User: The target is adenosylcobinamide kinase from Lentisphaerota.

Target sequence: MSNRIVLVTGGARSGKSRFSEGLVLQSEGNPFYIATCPVLDDETADRVRRHRLRREAANWTTIEEERNLVGAVRLAAAEDAGAVLIDCLTLWINNLLFEDPGLSEDGMARKAEELVAALREGPPVCVLVINEVGLGIVPESPLSRRFRDLSGRCAQIVAAAADEVYFTVAGIAKRIK

Starting minibinder: MSEFERQVQEVKEAMKPAKEMLVEDSEKDLKAFRRLQTVLHLIDEADEARDQKSSLRKLRDVADILVAIKEEKEARQ

Folding the sequences together gives this model.
């Protein structure tokens, strides 16, 4: 087994981003950042659908990709990434739900399994971030419930496949797998 | 107050009315729901950013969402 998959989960302001970045920066080689946040300063649909590579301050290479995480992971590997940070699965699921309002839990599971398969063939270290949405107040709306259920299914599949799982709270990371 | 702190405060104040509208709309509208999750994520990331440049970039993305919401509201009228 050659590569390492790490899942980091936690709530807002829990320290998950700083901890996850630290894991990637401790790894050898070039750090890559896969940003799933929608690209909002580019107004055309064509720009939204394309991978966008850019160099950020100092060390990081950023891939902007809203939906095709498998393609983004493969691109990072083809560019000889030593480690990749996927920030974040929460917005990835958000983007998928927007694109396919009928996305089922089984459909989400299939997409998560495809991502895991790509990660296993991907860069030496893959760190993924997901927000903890399952421990809060039960959402009142149908969309919030669907989002929670899809997020939970994705997290279960990724965590089952990951070599390590961390839970962050109050700035402290605890390894739970 | 530093220029960074002023810019942060300016974005947060501009967000208040848009956030209330987004929360209401997000109950039934996938576009509003997506934007609400994106805004919440960006603010969280800006608060955890390792430097001011990274923080301001994320807050600029929030401002772009707010502008888009305003433009769409005006187009519906």
């Amino acid at each position: 087994m050659s590569n390492r998959i790490v899942l980091v989960t936690g709530g807002a302001r829990s320290g998950k981003s700083r901890f996850s970045e630290g894991l990637v920066l401790q790894s050898e080689g070039n750090p890559f950042y896969i940003a799933t946040c929608p690209v909002l300063d580019d107004e055309t649909a064509d720009r939204v659908r394309r991978h966008r590579l850019r160099r950020e301050a100092a060390n990081w290479t950023t891939i902007e990709e809203e939906r095709n995480l498998v393609g983004a992971v493969r691109l990072a590997a083809a560019e000889d990434a030593g480690a990749v940070l996927i920030d974040c699965l929460t917005l990835w699921i958000n983007n998928l739900l927007f694109e396919d309002p009928g996305l089922s839990e089984d459909g989400m599971a299939r997409k998560a399994e495809e991502l895991v398969a790509a990660l296993r063939e991907g860069p030496p270290v893959c760190v993924l971030v997901i927000n903890e949405v399952g421990l809060g107040i039960v959402p009142e709306s149908p969309l919030s419930r669907r989002f929670r259920d899809l997020s939970g299914r994705c997290a279960q599949i990724v965590a089952a496949a990951a070599d390590e799982v961390y839970f962050t709270v109050a700035g402290i990371a605890k390894r739970i797998k | 107050m530093s220029e960074f702190e002023r810019q942060v405060q300016e974005v947060k104040e501009a967000m208040k009315p848009a956030k209330e509208m987004l929360v209401e709309d997000s109950e039934k509208d996938l576009k509003a729901f997506r934007r609400l999750q994106t805004v919440l994520h960006l603010i969280d990331e800006a608060d955890e950013a390792r430097d001011q440049k990274s923080s301001l970039r994320k807050l600029r993305d929030v401002a772009d969402i707010l502008v888009a919401i305003k433009e769409e509201k005006e187009a519906r009228q």

Advisor: All structures here are computer models, and every effect on binding is predicted from them rather than measured.

User: What does the binder replacement Glu48Thr do?

Advisor: Predicted binding is much stronger, so this design becomes the incumbent. Glu48, in the binder's second helix, hydrogen-bonds to the backbone of target Ser14, Gly15 and Ser17. Thr48 instead bonds through its own backbone to target Arg18. The pose shifts, bringing the third helix against target Arg47 and Val48. A shorter, neutral side chain may let the whole binder settle better.

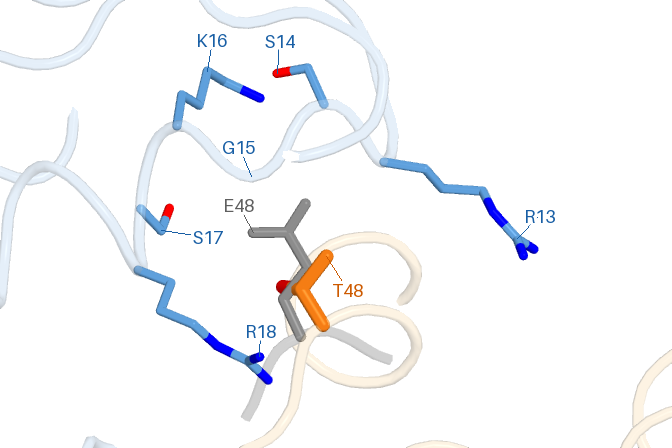
Glu48Thr beside target Arg13 through Arg18, with the old side chain gray, the new one orange and target residues blue. Each close-up shows one of several predicted models, with close polar atoms joined by dashes; the text goes by what most predictions agree on, which may be fewer bonds.

User: What about Ser54Asp, in the third helix?

Advisor: The calculation has no real preference, and Ser54 stays. Serine hydrogen-bonds to target Glu56, while aspartate finds no lasting partner, so that bond appears dispensable.

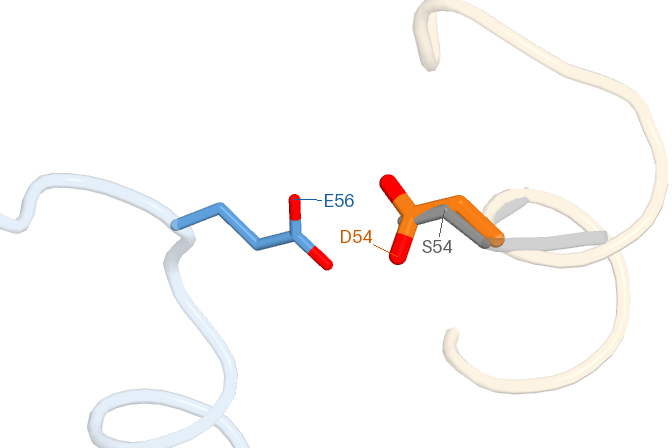
Ser54Asp with target Glu56.

User: And Arg34Ile, in the second helix?

Advisor: It is predicted to impair binding. Isoleucine keeps arginine's contacts with target Asn94 and Phe98, but loses the packing on Pro38, the hydrogen bond to Asn95 and the salt bridge with Glu66. The short, branched side chain probably covers too little of this patch.

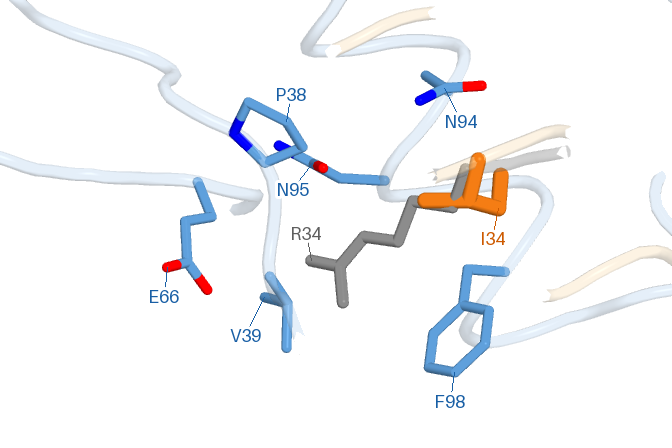
Arg34Ile with target Pro38, Glu66, Asn94, Asn95 and Phe98.

User: How does Asp44Ala fare, further along that helix?

Advisor: It is strongly disfavored by the calculation. Asp44 hydrogen-bonds to the backbone of target Arg13 and forms a salt bridge with Lys16. Alanine can do neither and only grazes target Ala12, suggesting that the carboxylate is an anchor.

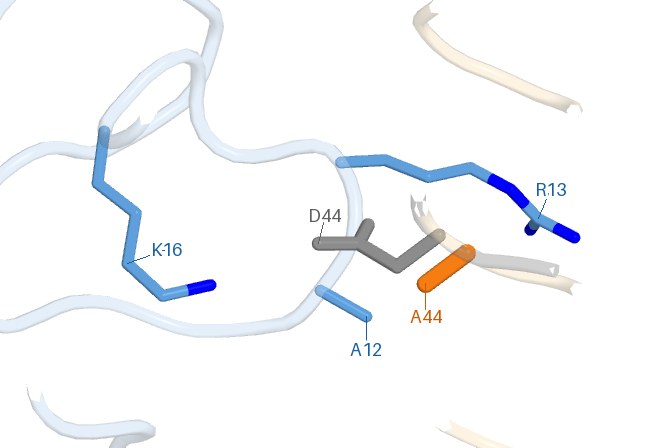
Asp44Ala with target Ala12, Arg13 and Lys16.

User: What happens with His41Tyr?

Advisor: Predicted binding is stronger, and Tyr41 joins Thr48 in the incumbent. Histidine, midway along the second helix, rests against target Cys37 and Leu91. Tyrosine keeps both, extends to Cys88 and Asp87, and hydrogen-bonds to Asp87. A longer aromatic side chain with a polar tip seems to suit this partly hydrophobic, partly acidic site.

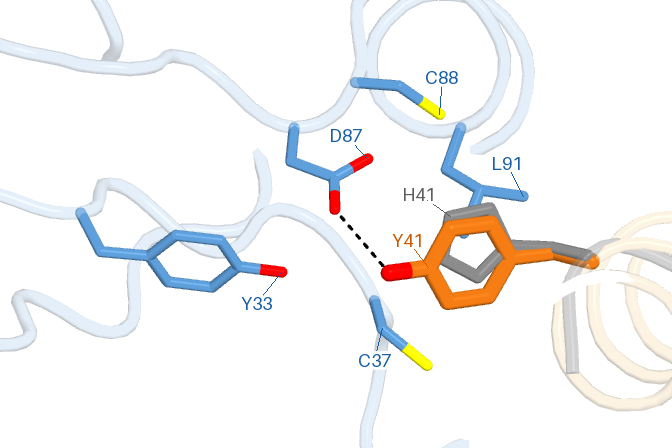
His41Tyr with target Tyr33, Cys37, Asp87, Cys88 and Leu91.

User: How about Asp61Glu, in the third helix?

Advisor: Predicted binding is much weaker. Asp61 lies against target His51 and Arg54, hydrogen-bonding to the first and forming a salt bridge with the second. Glutamate holds neither, and binder Leu42 and Glu45 also lose His51. The charge is unchanged, so the extra length is the likely problem.

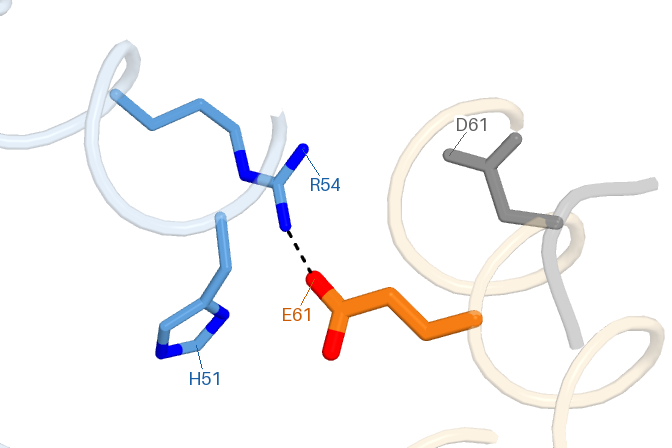
Asp61Glu with target His51 and Arg54.

User: What does Asp47Tyr do, late in the second helix?

Advisor: The calculation strongly disfavors it. Both residues lie against target Arg13, but only aspartate forms a salt bridge with it, and the pose shifts with tyrosine. Packing alone apparently cannot substitute for charge pairing here.

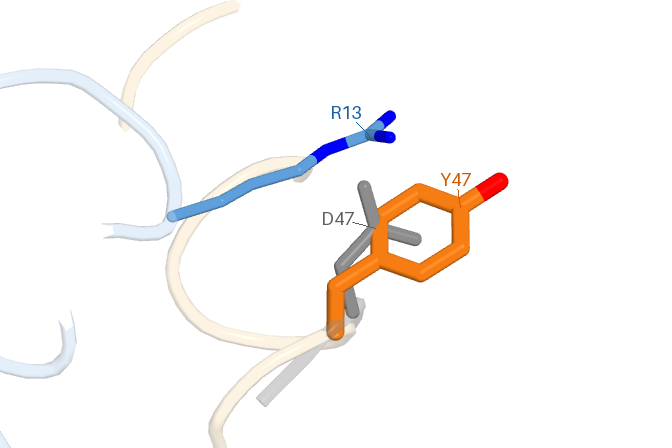
Asp47Tyr with target Arg13.

User: And Asp44Glu?

Advisor: It is predicted to impair binding severely. Glutamate still touches target Ala12 but loses the bonds to the Arg13 backbone and Lys16. The pose shifts, and binder Glu45 pairs with Lys16 instead. Taken with the alanine trial, this suggests the site needs both aspartate's charge and its short reach.

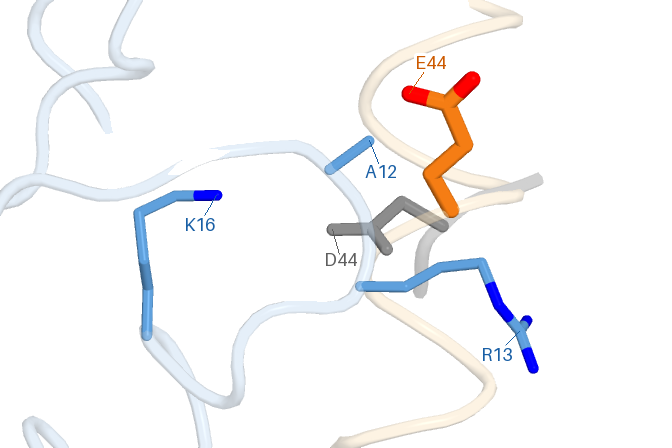
Asp44Glu with target Ala12, Arg13 and Lys16.

User: What about Leu42Met, also in the second helix?

Advisor: Predicted binding is essentially unchanged, and the incumbent stands. Leucine packs against target His51, whereas methionine just brushes Cys37. That particular leucine contact seems to contribute little.

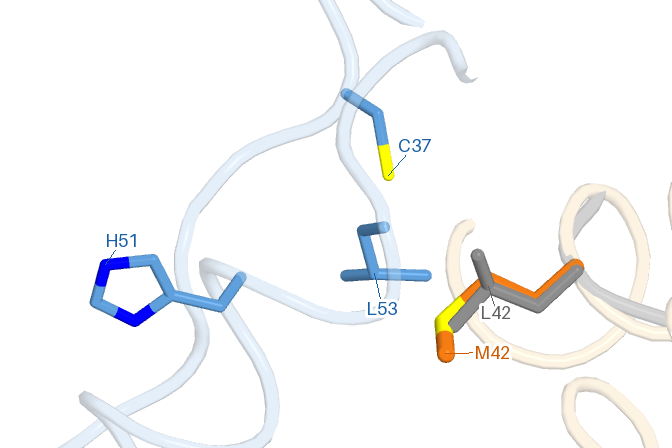
Leu42Met with target Cys37, His51 and Leu53.

User: How does Asp47Glu compare?

Advisor: It comes out about level, so Asp47 remains. Glutamate preserves both the packing and the salt bridge with target Arg13. A flexible arginine can plausibly meet an acid of either length, which a neutral tyrosine ring does not provide.

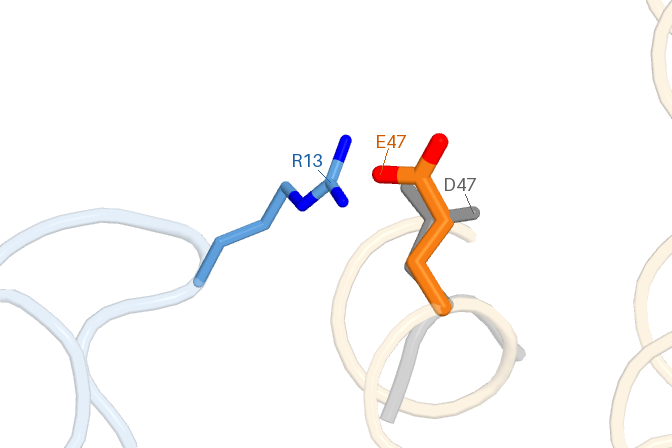
Asp47Glu with target Arg13.

User: And Asp61Gln?

Advisor: Predicted binding is far weaker. Glutamine gives up aspartate's contacts with target His51 and Arg54 and only skims Cys37 in a shifted pose. It shares glutamate's length, which again points to a poor fit for longer side chains, though the lost charge may contribute.

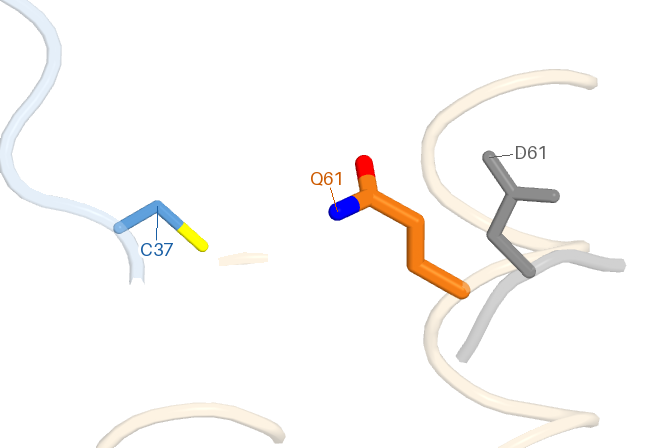
Asp61Gln with target Cys37, the old binder laid onto the new pose.

User: What does Lys58His do, nearby in the third helix?

Advisor: This replacement is heavily disfavored by the calculation. Lysine lies against target His51, while histidine makes only glancing contact with Arg54. Binder Leu42 also loses His51, and binder Arg35 loses its salt bridge with target Asp41. The rigid ring may unsettle the surrounding interface.

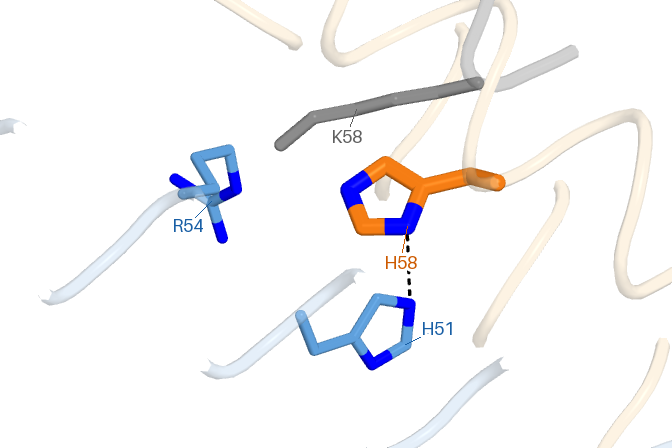
Lys58His with target His51 and Arg54.

User: What about Arg34Trp?

Advisor: It is predicted to improve binding, and the incumbent now carries Trp34, Tyr41 and Thr48. Like arginine, tryptophan packs against target Pro38, Leu40, Asn94 and Phe98, and keeps the hydrogen bonds to Asn94 and Asn95. It loses the salt bridge with target Glu66 but also escapes the like charge of Arg67. With the isoleucine trial, this suggests that broad coverage and a hydrogen-bond donor matter more than charge. The gain comes despite binder Asp61 losing its salt bridge with target Arg54.

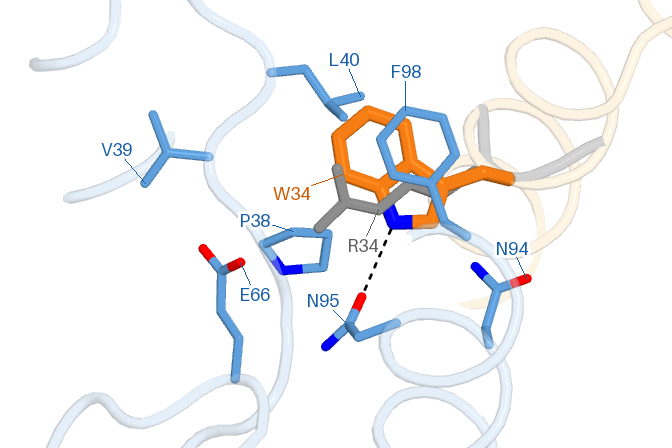
Arg34Trp with target Pro38, Leu40, Glu66, Asn94, Asn95 and Phe98.

User: How does Arg50His fare, in the loop after the second helix?

Advisor: Predicted binding is much weaker. Arginine only grazes target Arg18 and Glu21, whereas histidine hydrogen-bonds to Glu21. However, the pose shifts, separating binder Gln37 from target Phe147 and binder Thr48 from target Arg13. The new bond may come at the expense of the wider fit.

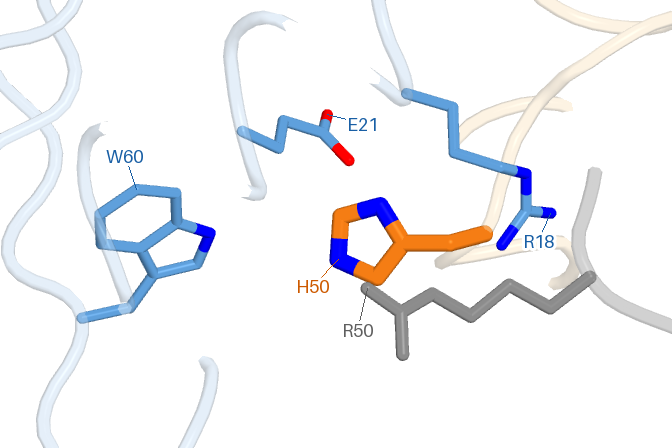
Arg50His with target Arg18, Glu21 and Trp60.

User: And Lys12Asn, in the first helix?

Advisor: The calculation disfavors it by a wide margin. Lysine sits near the like-charged target Arg13, and asparagine has no stable contact. Removing a repulsion would be expected to help, so the local contacts do not explain this. The pose does shift, and binder Asp47 loses its packing on Arg13.

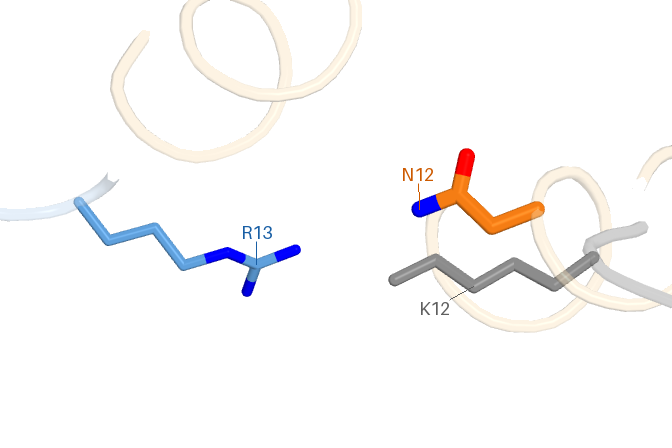
Lys12Asn with target Arg13.

User: What does Lys31Arg do, early in the second helix?

Advisor: It makes no appreciable difference to predicted binding, so Lys31 stays. Both residues lie against target Phe98, and arginine adds a salt bridge with target Asp41. Competition from water may make such a pair worth little.

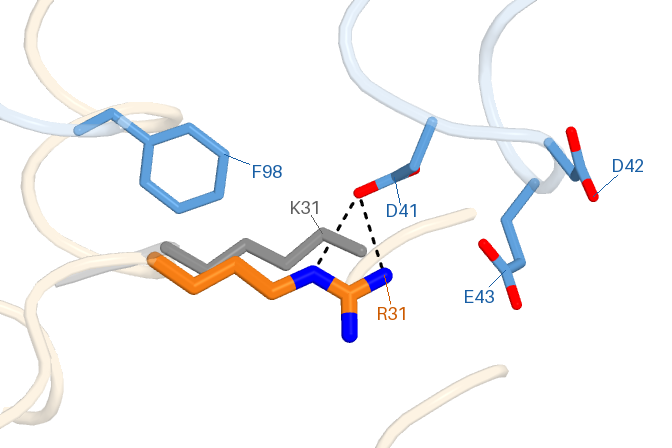
Lys31Arg with target Asp41, Asp42, Glu43 and Phe98.

User: Which design is best overall?

Advisor: Arg34Trp + His41Tyr + Glu48Thr, with a confidently modelled interface and far stronger predicted binding than the start.

Final sequence: MSEFERQVQEVKEAMKPAKEMLVEDSEKDLKAFWRLQTVLYLIDEADTARDQKSSLRKLRDVADILVAIKEEKEARQ

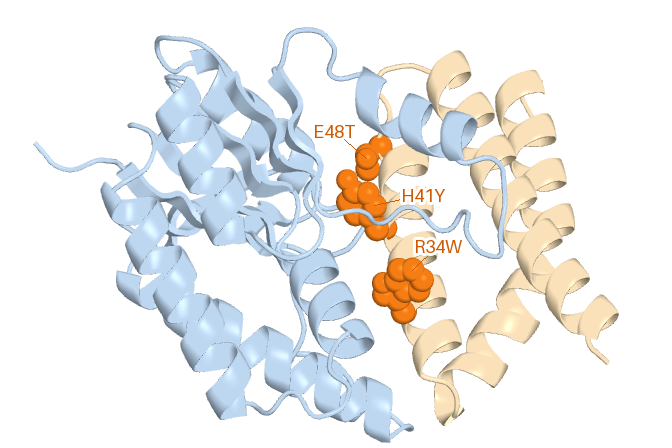
The final complex, with the target pale blue, the binder pale orange and the side chains that differ from the start as orange spheres.

User: What does this target want from a binder?

Advisor: The predictions favor an interface carried mainly by the second helix. At binder position 34 they favor a broad aromatic donor, tryptophan, covering target Pro38, Leu40, Asn94 and Phe98 and bonding to Asn95. At 41 they favor tyrosine, packing on target Cys37, Cys88 and Leu91 and bonding to Asp87. Binder Leu30, Phe33 and Gln37 add packing around target Leu97, Leu143 and Phe147, though no trial tests them.

Near the target's Arg13 loop, the predictions favor aspartate specifically at binder position 44, either acid at 47, and a small, neutral threonine over glutamate at 48. The replacements tried at 31, 42 and 54 make little difference.

They disfavor isoleucine at 34, shortening or lengthening Asp44, tyrosine at 47 and longer side chains at 61. They also favor keeping binder Lys12, Arg50 and Lys58, despite their modest contacts. A new hydrogen bond or salt bridge does not guarantee stronger predicted binding, so each replacement is best judged by the fit of the whole binder.